Q: The target is the GIY-YIG domain of excinuclease ABC subunit C from Gemmata: MPFWNAKGYRFDVGNLPAVGGVYGILNSARSVIYVGRTEDLSRRIGEHRNNRYHCMHRYDPVSIVFEVITTEKERIIRERTLIAEYGPPCNKTC

The starting nanobody, numbered sequentially along its chain, is: QVQLVESGGGLVQAGDSLRLSCAASGRTFSSYYMGWFRQALGKEREFVAVISLSGGSTYYTDSVKGRFTISRDNAKNTVYLQMNSLKPEDTAVYYCARSARRRIVGIPLEENYAYWGQGTQVTVSS

Backbone model:
């Protein structure tokens, strides 16, 4: 099941809300290059911006989409579903 | 080039059923998302339903859940919308659409859909 909401924030400057959720990092072709989950979208995206060695920085990160999910159990399930849906190059899972 | 042709629209009374069909030309029909959108007079076109590549997953706007069913027959290159318990609020031109790519982000977003039919009118009188 793909992301439902596609309201995108810019990767470099977007101010995401400080709430839990799952997120996707997109390149300019709207391909999903990384999927993650967090209890705080604002904090986590800031960490990604500051970690220049993360795989995503090799794949032209342009925008962020996300879904607000308040429980860790639901975030884990949704993250797995999205990783399976998109097969992102920076999510090297079996 | 992909072409989509809708059929099955018409004038019906509230509570009636209609089945819309969308015939797609071209190869690899089974490799793309297929969806239905609708546009009522004076309103923006809105998402109604979408079905995944294999038909294993379906997604609906809230106002049609439980009343409308999207299905596909990949052997016939056809997608269907079964519309039950029709209401006057369902009156619109219904458009068939095919995704541009095998992966989409933001299911209701029209920008994910590269090919569109000409539409079929559905009118539901009370």
């Amino acid at each position: 099941m793909p992301f439902w909401n596609a309201k995108g924030y810019r990767f470099d400057v977007g101010n995401l809300p400080a709430v839990g959720g799952v997120y996707g990092i997109l390149n300019s072709a709207r391909s999903v290059i990384y999927v993650g989950r967090t209890e705080d979208l604002s904090r986590r995206i800031g960490e990604h911006r500051n970690n220049r060695y993360h795989c995503m920085h090799r794949y032209d990160p342009v925008s962020i989409v996300f879904e607000v999910i308040t429980t860790e159990k639901e975030r884990i399930i949704r993250e797995r579903t999205l990783i399976a849906e998109y097969g992102p190059p920076c999510n090297k899972t079996c | 080039q992909v072409q989509l042709v809708e059929s099955g629209g018409g004038l019906v009374q509230a509570g009636d059923s209609l089945r819309l069909s969308c015939a797609a030309s071209g190869r690899t029909f089974s490799s793309y998302y297929m969806g239905w959108f609708r546009q009522a007079l004076g309103k923006e076109r809105e998402f109604v339903a979408v079905i995944s590549l294999s038909g294993g997953s379906t997604y609906y706007t809230d106002s049609v859940k439980g009343r409308f069913t999207i299905s596909r027959d990949n052997a016939k290159n056809t997608v269907y919308l079964q519309m039950n318990s029709l209401k006057p609020e369902d009156t619109a031109v219904y458009y068939c659409a095919r995704s541009a790519r095998r992966r989409i982000v933001g299911i209701p977003l029209e920008e994910n859909y590269a090919y569109w039919g000409q539409g079929t009118q559905v009118t539901v009188s009370s």

A: All structures and shifts in binding described here come from computation, not from experiment.

Q: What does V105Y do in the binder's CDR3?

A: V105 sits against the target's F3, L26, V65 and Y86. With tyrosine there, the candidate is expected to be a much weaker binder, and it cannot be placed reliably on the target. This hydrophobic site probably has too little room for a large ring.

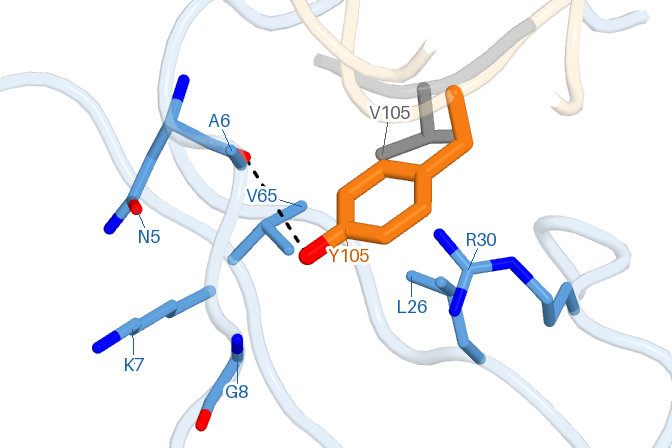
V105Y near the target's L26, R30 and V65, with the old side chain in gray, the new one in orange and target residues in blue. The close-ups each come from a single predicted structure, whose polar contacts are dashed; some don't hold up in repeat predictions, and the text doesn't count them.

Q: What about R101H together with V105I?

A: In CDR3, R101 only grazes the target's A29, while V105 occupies that hydrophobic site. The calculation disfavors the pair and gives no dependable binding arrangement. Even isoleucine may crowd the site, but the loss of the arginine could also be responsible.

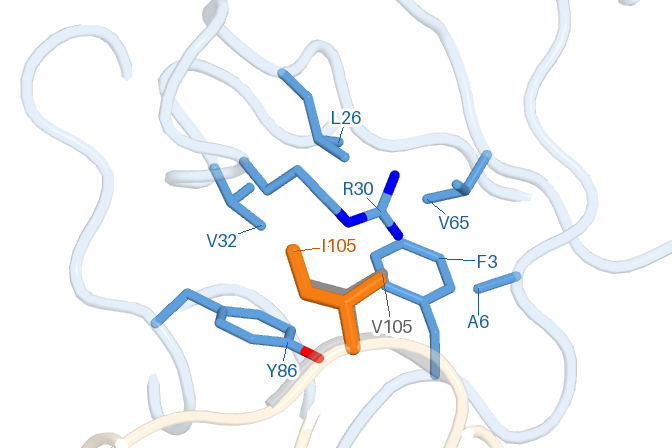
V105I among the target's F3, L26, V65 and Y86.

Q: How does Y59A in CDR2 fare?

A: Y59 lies across M1, P2 and W4 at the target's N-terminus. Trimming it is expected to enhance affinity, so this candidate becomes the template. A59 touches only M1, and the binder's S57 and I107 now meet M1 too. Removing the ring may let the end of the target chain settle more comfortably against the binder.

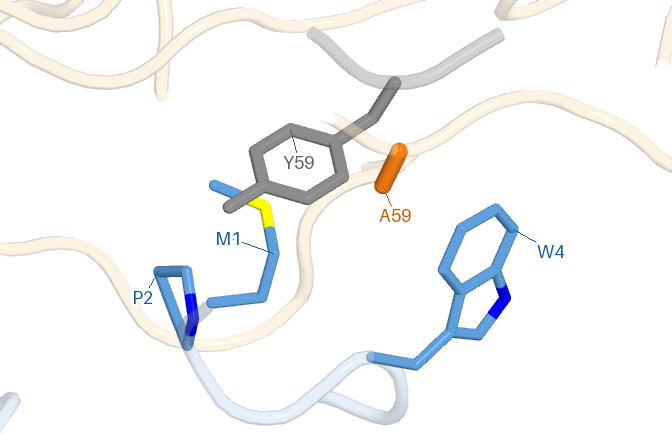
Y59A beside the target's M1, P2 and W4.

Q: And V105F with P108M, both in CDR3?

A: In the template, V105 contacts the target's L26, V65 and Y86, and P108 rests against its W4. The combination is predicted to be very harmful, leaving the position of the binder uncertain. Phenylalanine plausibly overfills the site as tyrosine seems to, though the methionine's share cannot be separated out.

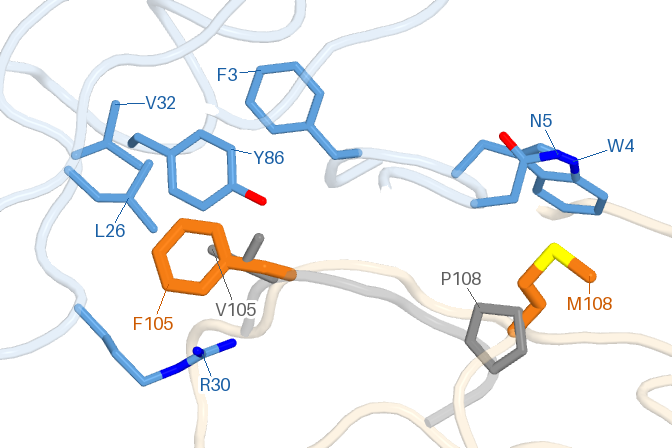
V105F and P108M near the target's F3, W4, L26 and Y86.

Q: What happens with Y33V and I104V?

A: Y33 in CDR1 touches the target's P2 and hydrogen-bonds to its E85. I104 in CDR3 also touches P2, and its backbone bonds to the target's Y86. These changes are expected to reduce affinity sharply, and no trustworthy complex emerges. Valine cannot supply tyrosine's hydrogen bond, and shortening both side chains may leave P2 poorly covered, so either could be at fault.

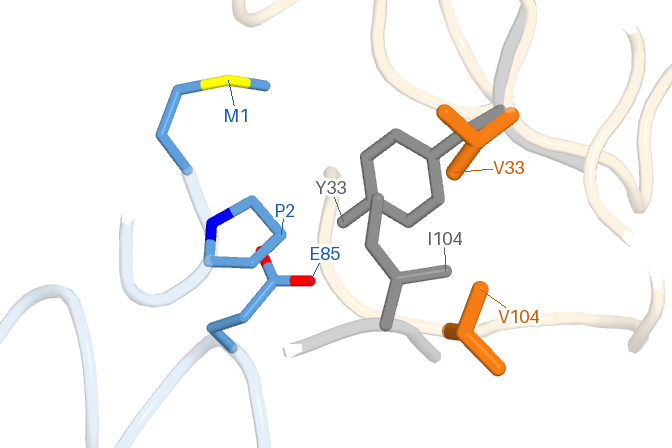
I104V and Y33V, laid onto the earlier design's pose, with the target's M1, P2 and E85.

Q: How do S57T and I107L work out?

A: S57 in CDR2 touches the target's M1. I107 in CDR3 lies along M1, P2 and W4 and makes backbone hydrogen bonds with F3 and W4. The calculation strongly disfavors this candidate. The side chains keep their partners, but the backbone bond to F3 disappears. Isoleucine branches next to the backbone and suits an extended strand, so leucine may support the pairing less well, though the two changes are not tested apart here.

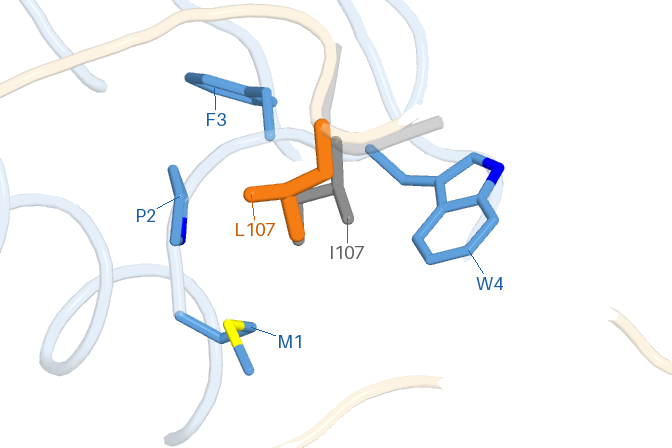
I107L alongside the target's M1, P2, F3 and W4.

Q: What comes of R103H plus I104P in CDR3?

A: R103 leans on the target's Y86 and hydrogen-bonds to its backbone, while I104 touches P2 and bonds to Y86 through its own backbone. The candidate is expected to be a stronger binder and takes over as the template. H103 still touches Y86 and now nestles against E85, bonding to both its side chain and backbone. P104 keeps the isoleucine's contacts. Elsewhere, the binder's Y33 gains contact with E85, V50 with M1, and R101 with the backbone of R30. Histidine may suit the acidic E85 while proline steadies the loop, but neither can be credited alone.

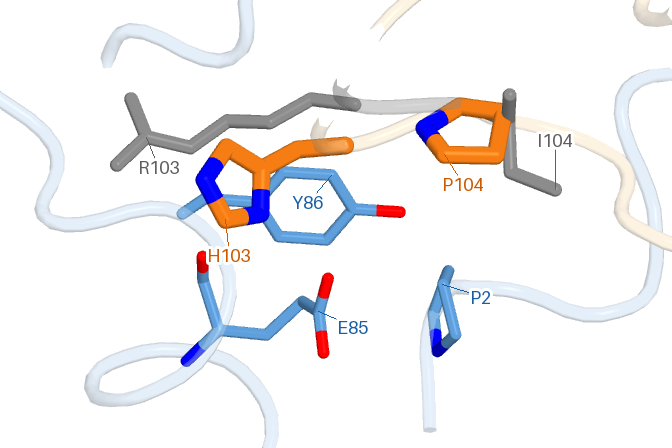
R103H and I104P with the target's P2, E85 and Y86.

Q: What is the effect of R101Y?

A: R101 now hydrogen-bonds to the backbone of the target's A29 and R30. Replacing it is expected to reduce affinity greatly. Y101 makes no lasting contact with the target, probably because a stiff ring cannot present hydrogen-bond donors to this loop as the long, flexible arginine does.

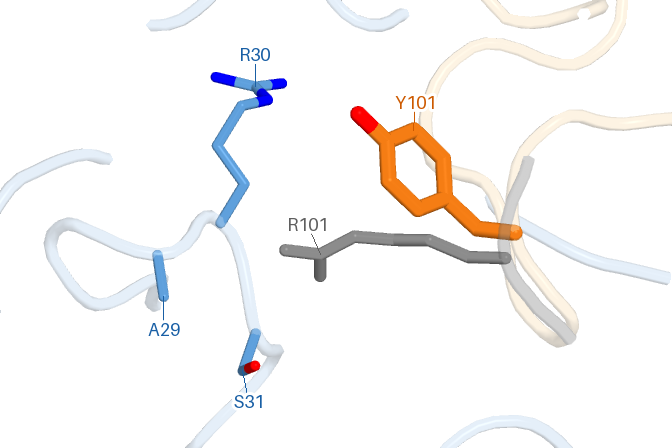
R101Y near the target's A29, R30 and S31.

Q: And if S57L is paired with I107L?

A: S57 just brushes the target's M1, while I107 contacts P2 and W4 and pairs with the backbone of F3. This is predicted to be harmful. Both leucines touch M1 and L107 keeps the old contacts, but the binder's Y33 and V50 lose M1. The leucines may be drawing the methionine out of a better position. Both candidates with L107 fare worse, which casts suspicion on it without isolating it.

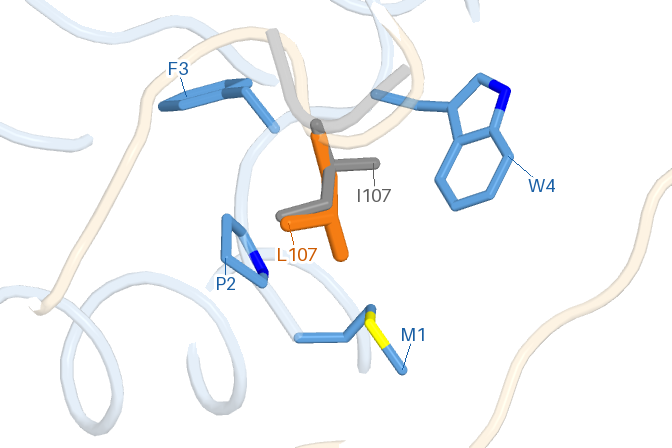
I107L next to the target's M1, P2, F3 and W4.

Q: What does P108T do?

A: P108 in CDR3 rests against the target's W4. The calculation favors threonine, which is carried forward in the template. T108 keeps that contact and hydrogen-bonds to the backbone of W4 through both its own backbone and its side chain. The binder's V105 also gains F3 while losing A6. Proline has neither a backbone NH nor a hydroxyl, so threonine likely extends the pairing between CDR3 and the target's N-terminal segment.

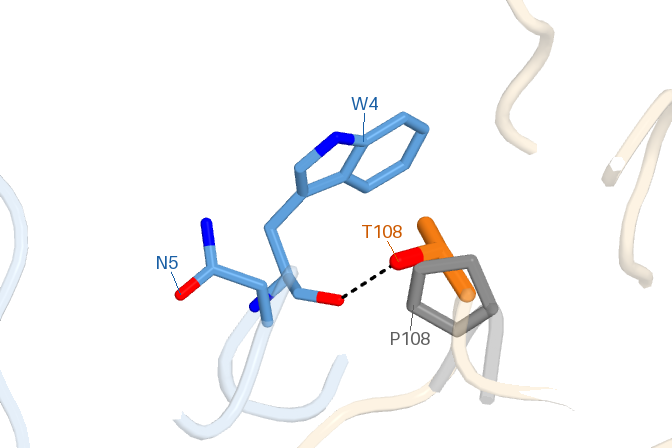
P108T with the target's W4 and N5.

Q: How about S57T on its own?

A: S57 has only marginal contact with the target's M1. The change is predicted to be harmless but no real help, and serine stays. T57 meets M1 more fully, apparently to little benefit. This points to I107L as the likelier problem in the earlier S57T candidate.

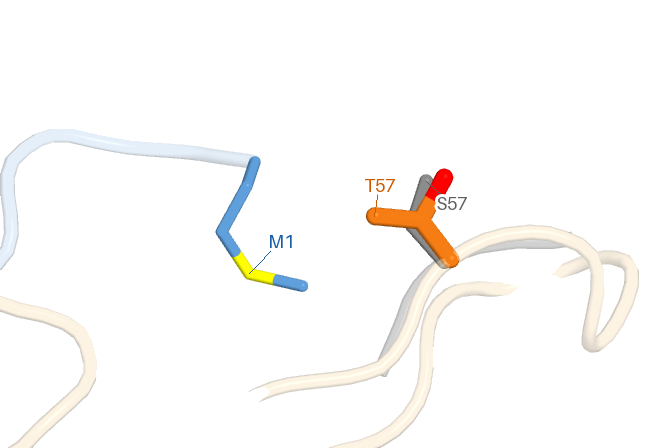
S57T beside the target's M1.

Q: What about S57R with T108L?

A: S57 is at the fringe of the target's M1, and T108 both touches and hydrogen-bonds to W4. The candidate is expected to be a weaker binder. R57 reaches M1, and L108 keeps the backbone pairing and contact with W4, but the side-chain hydrogen bond is gone and the binder's framework residue F47 loses W4. The missing hydroxyl and leucine's bulk are plausible causes, although the arginine may contribute.

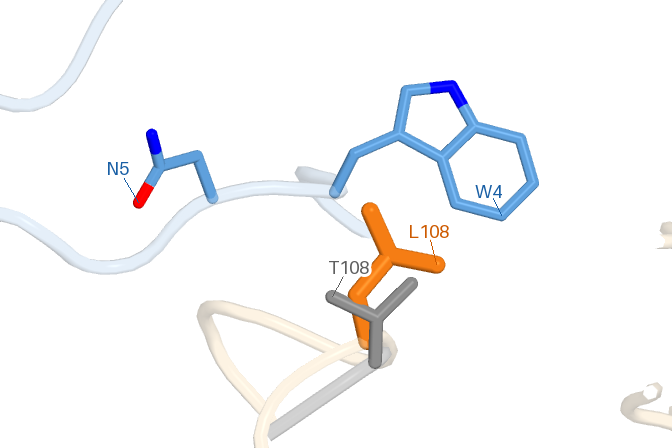
T108L near the target's W4 and N5.

Q: How does P104R fare?

A: P104 sits against the target's P2, with a backbone hydrogen bond to Y86. Arginine is strongly disfavored by the calculation, which finds no convincing way to dock it. A long, charged side chain is probably a poor match for this nonpolar spot, and the loop also loses proline's rigidity.

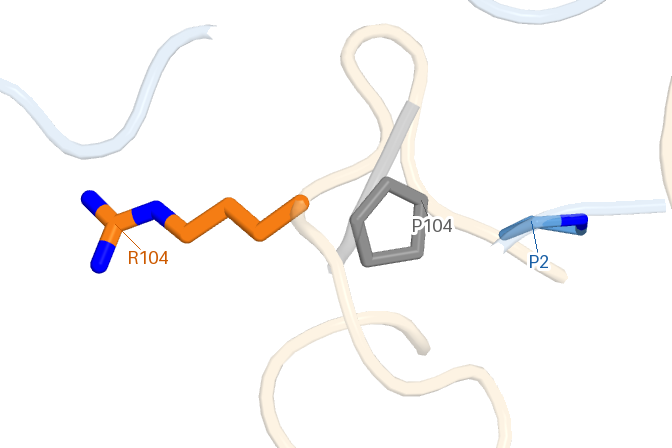
P104R by the target's P2.

Q: What happens with L109D?

A: L109 in CDR3 touches the target's N5 and A6. Affinity is expected to stay about the same, so the template is kept. D109 trades those contacts for a hydrogen bond to the backbone of A6, suggesting that this position does not need a hydrophobic side chain.

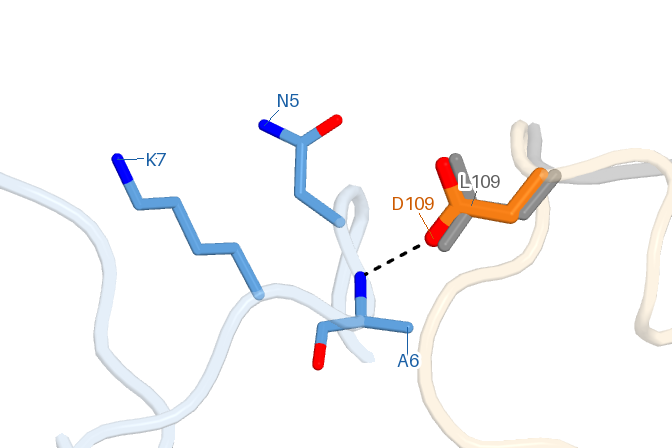
L109D near the target's N5, A6 and K7.

Q: And S57T combined with I107G?

A: S57 skims the target's M1, while I107 lies against P2 and W4 and pairs with the backbone of F3 and W4. A large drop in affinity is expected, and the binding arrangement becomes uncertain. Since S57T alone makes little difference to this template, glycine is the likely cause. It removes the hydrophobic side chain and probably loosens the strand.

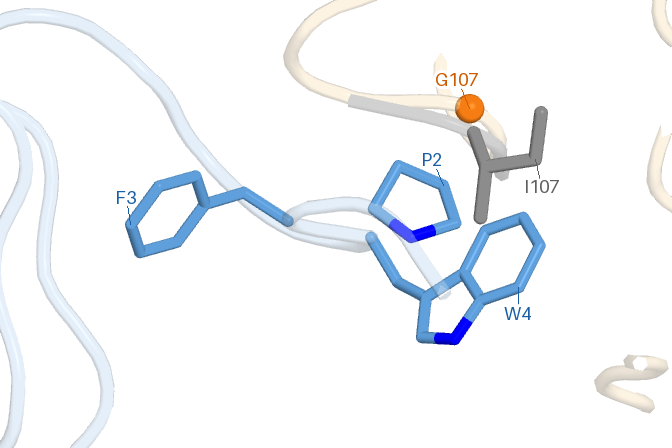
I107G with the target's P2, F3 and W4.

Q: What does G106Y do?

A: G106 in CDR3 makes a backbone hydrogen bond with the target's F3. Tyrosine here is predicted to be very harmful. Y106 reaches the target's A6 and V65, but the bond to F3 is lost, the binder's V105 loses F3, and I107 and T108 lose their backbone pairing with W4. Making room for the ring seems to pry the two strands apart.

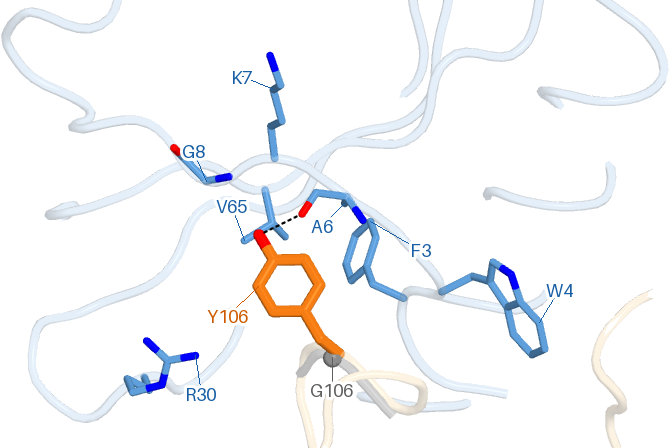
G106Y among the target's F3, W4, A6 and V65.

Q: What about P104Y?

A: P104 supplies contact with the target's P2 and a backbone bond to its Y86. This candidate is expected to be a far weaker binder, with no well-defined placement on the target. The aromatic ring may be too large for the space, and it cannot constrain the loop as proline does.

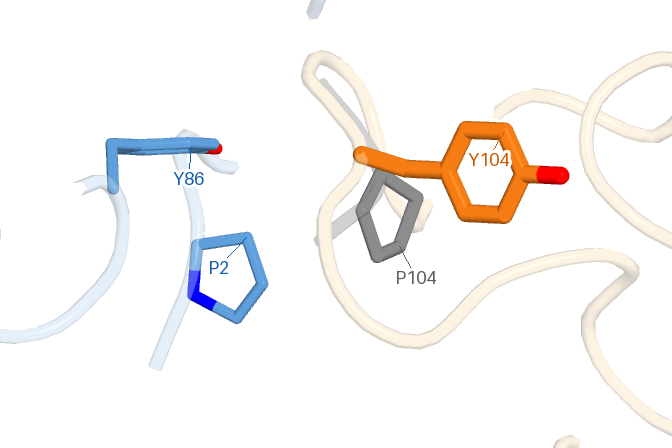
P104Y near the target's P2 and Y86.

Q: How do G55S and L109S work out?

A: G55 in CDR2 has no sustained contact with the target, and L109 touches its N5 and A6. Together the changes are predicted to be helpful, and both enter the template. S55 stays clear of the target and S109 only grazes A6. The contacts do not explain the gain, and it cannot be assigned to either serine.

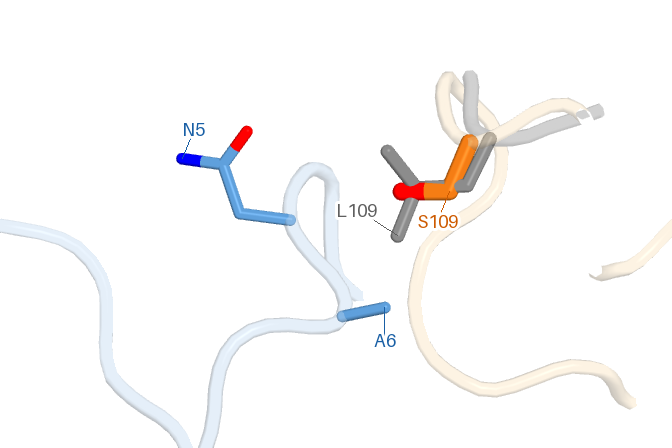
L109S beside the target's N5 and A6.

Q: And P104T?

A: P104 again lies against the target's P2 and bonds to Y86 through its backbone. Threonine is expected to reduce affinity substantially. T104 keeps the Y86 bond and adds one to the backbone of the target's R30, and the binder's S57 gains M1. However, position 104 no longer touches P2, and H103 loses its bond to the E85 side chain. As with arginine and tyrosine, the likely cost is proline's compact nonpolar fit and its hold on the loop.

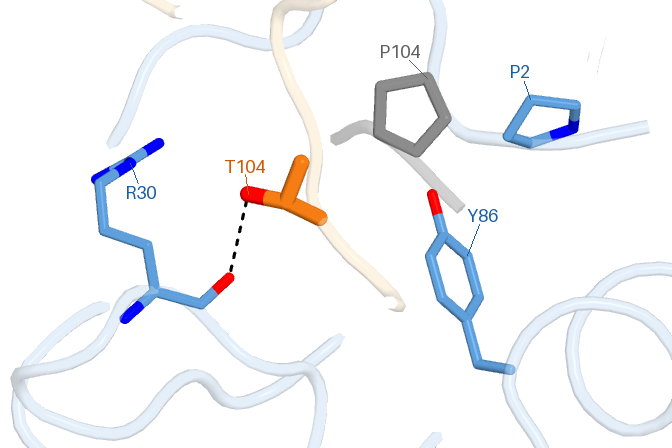
P104T with the target's P2, R30 and Y86.

Q: Which design comes out best overall?

A: The one carrying G55S, Y59A, R103H, I104P, P108T and L109S. It is expected to be a much stronger binder than the starting nanobody, and its interface is modelled with confidence: QVQLVESGGGLVQAGDSLRLSCAASGRTFSSYYMGWFRQALGKEREFVAVISLSSGSTAYTDSVKGRFTISRDNAKNTVYLQMNSLKPEDTAVYYCARSARRHPVGITSEENYAYWGQGTQVTVSS

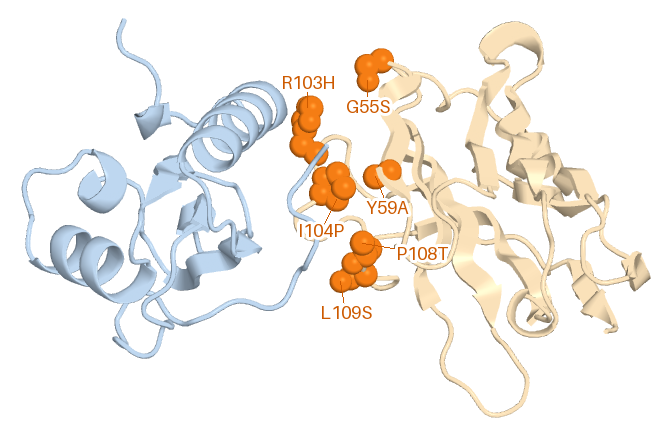
The final complex, with the target in pale blue, the binder in pale orange and the side chains that differ from the start as orange spheres.

Q: What does this target want from a binder?

A: The predictions favor a CDR3 that pairs like a strand with the backbone of the target's F3 and W4. In the binder, that means glycine at 106, isoleucine against the target's P2 and W4 at 107, and threonine at 108 for its backbone NH and hydroxyl. Just before this stretch, a compact valine at 105 fits among the target's F3, L26, V65 and Y86, and proline at 104 meets P2.

Around that core, they favor keeping the binder's Y33 and H103 as hydrogen-bond partners for the target's E85, R101 for the backbone at A29, and a small residue at 59 beside M1. Binder position 109 accepts polar residues, and extra contact from 57 brings no predicted gain. They disfavor aromatic rings at 101, 104, 105 and 106, arginine or threonine at 104, and glycine or probably leucine at 107. New contacts appear to be worth little when they disturb the backbone pairing or the bonds to E85.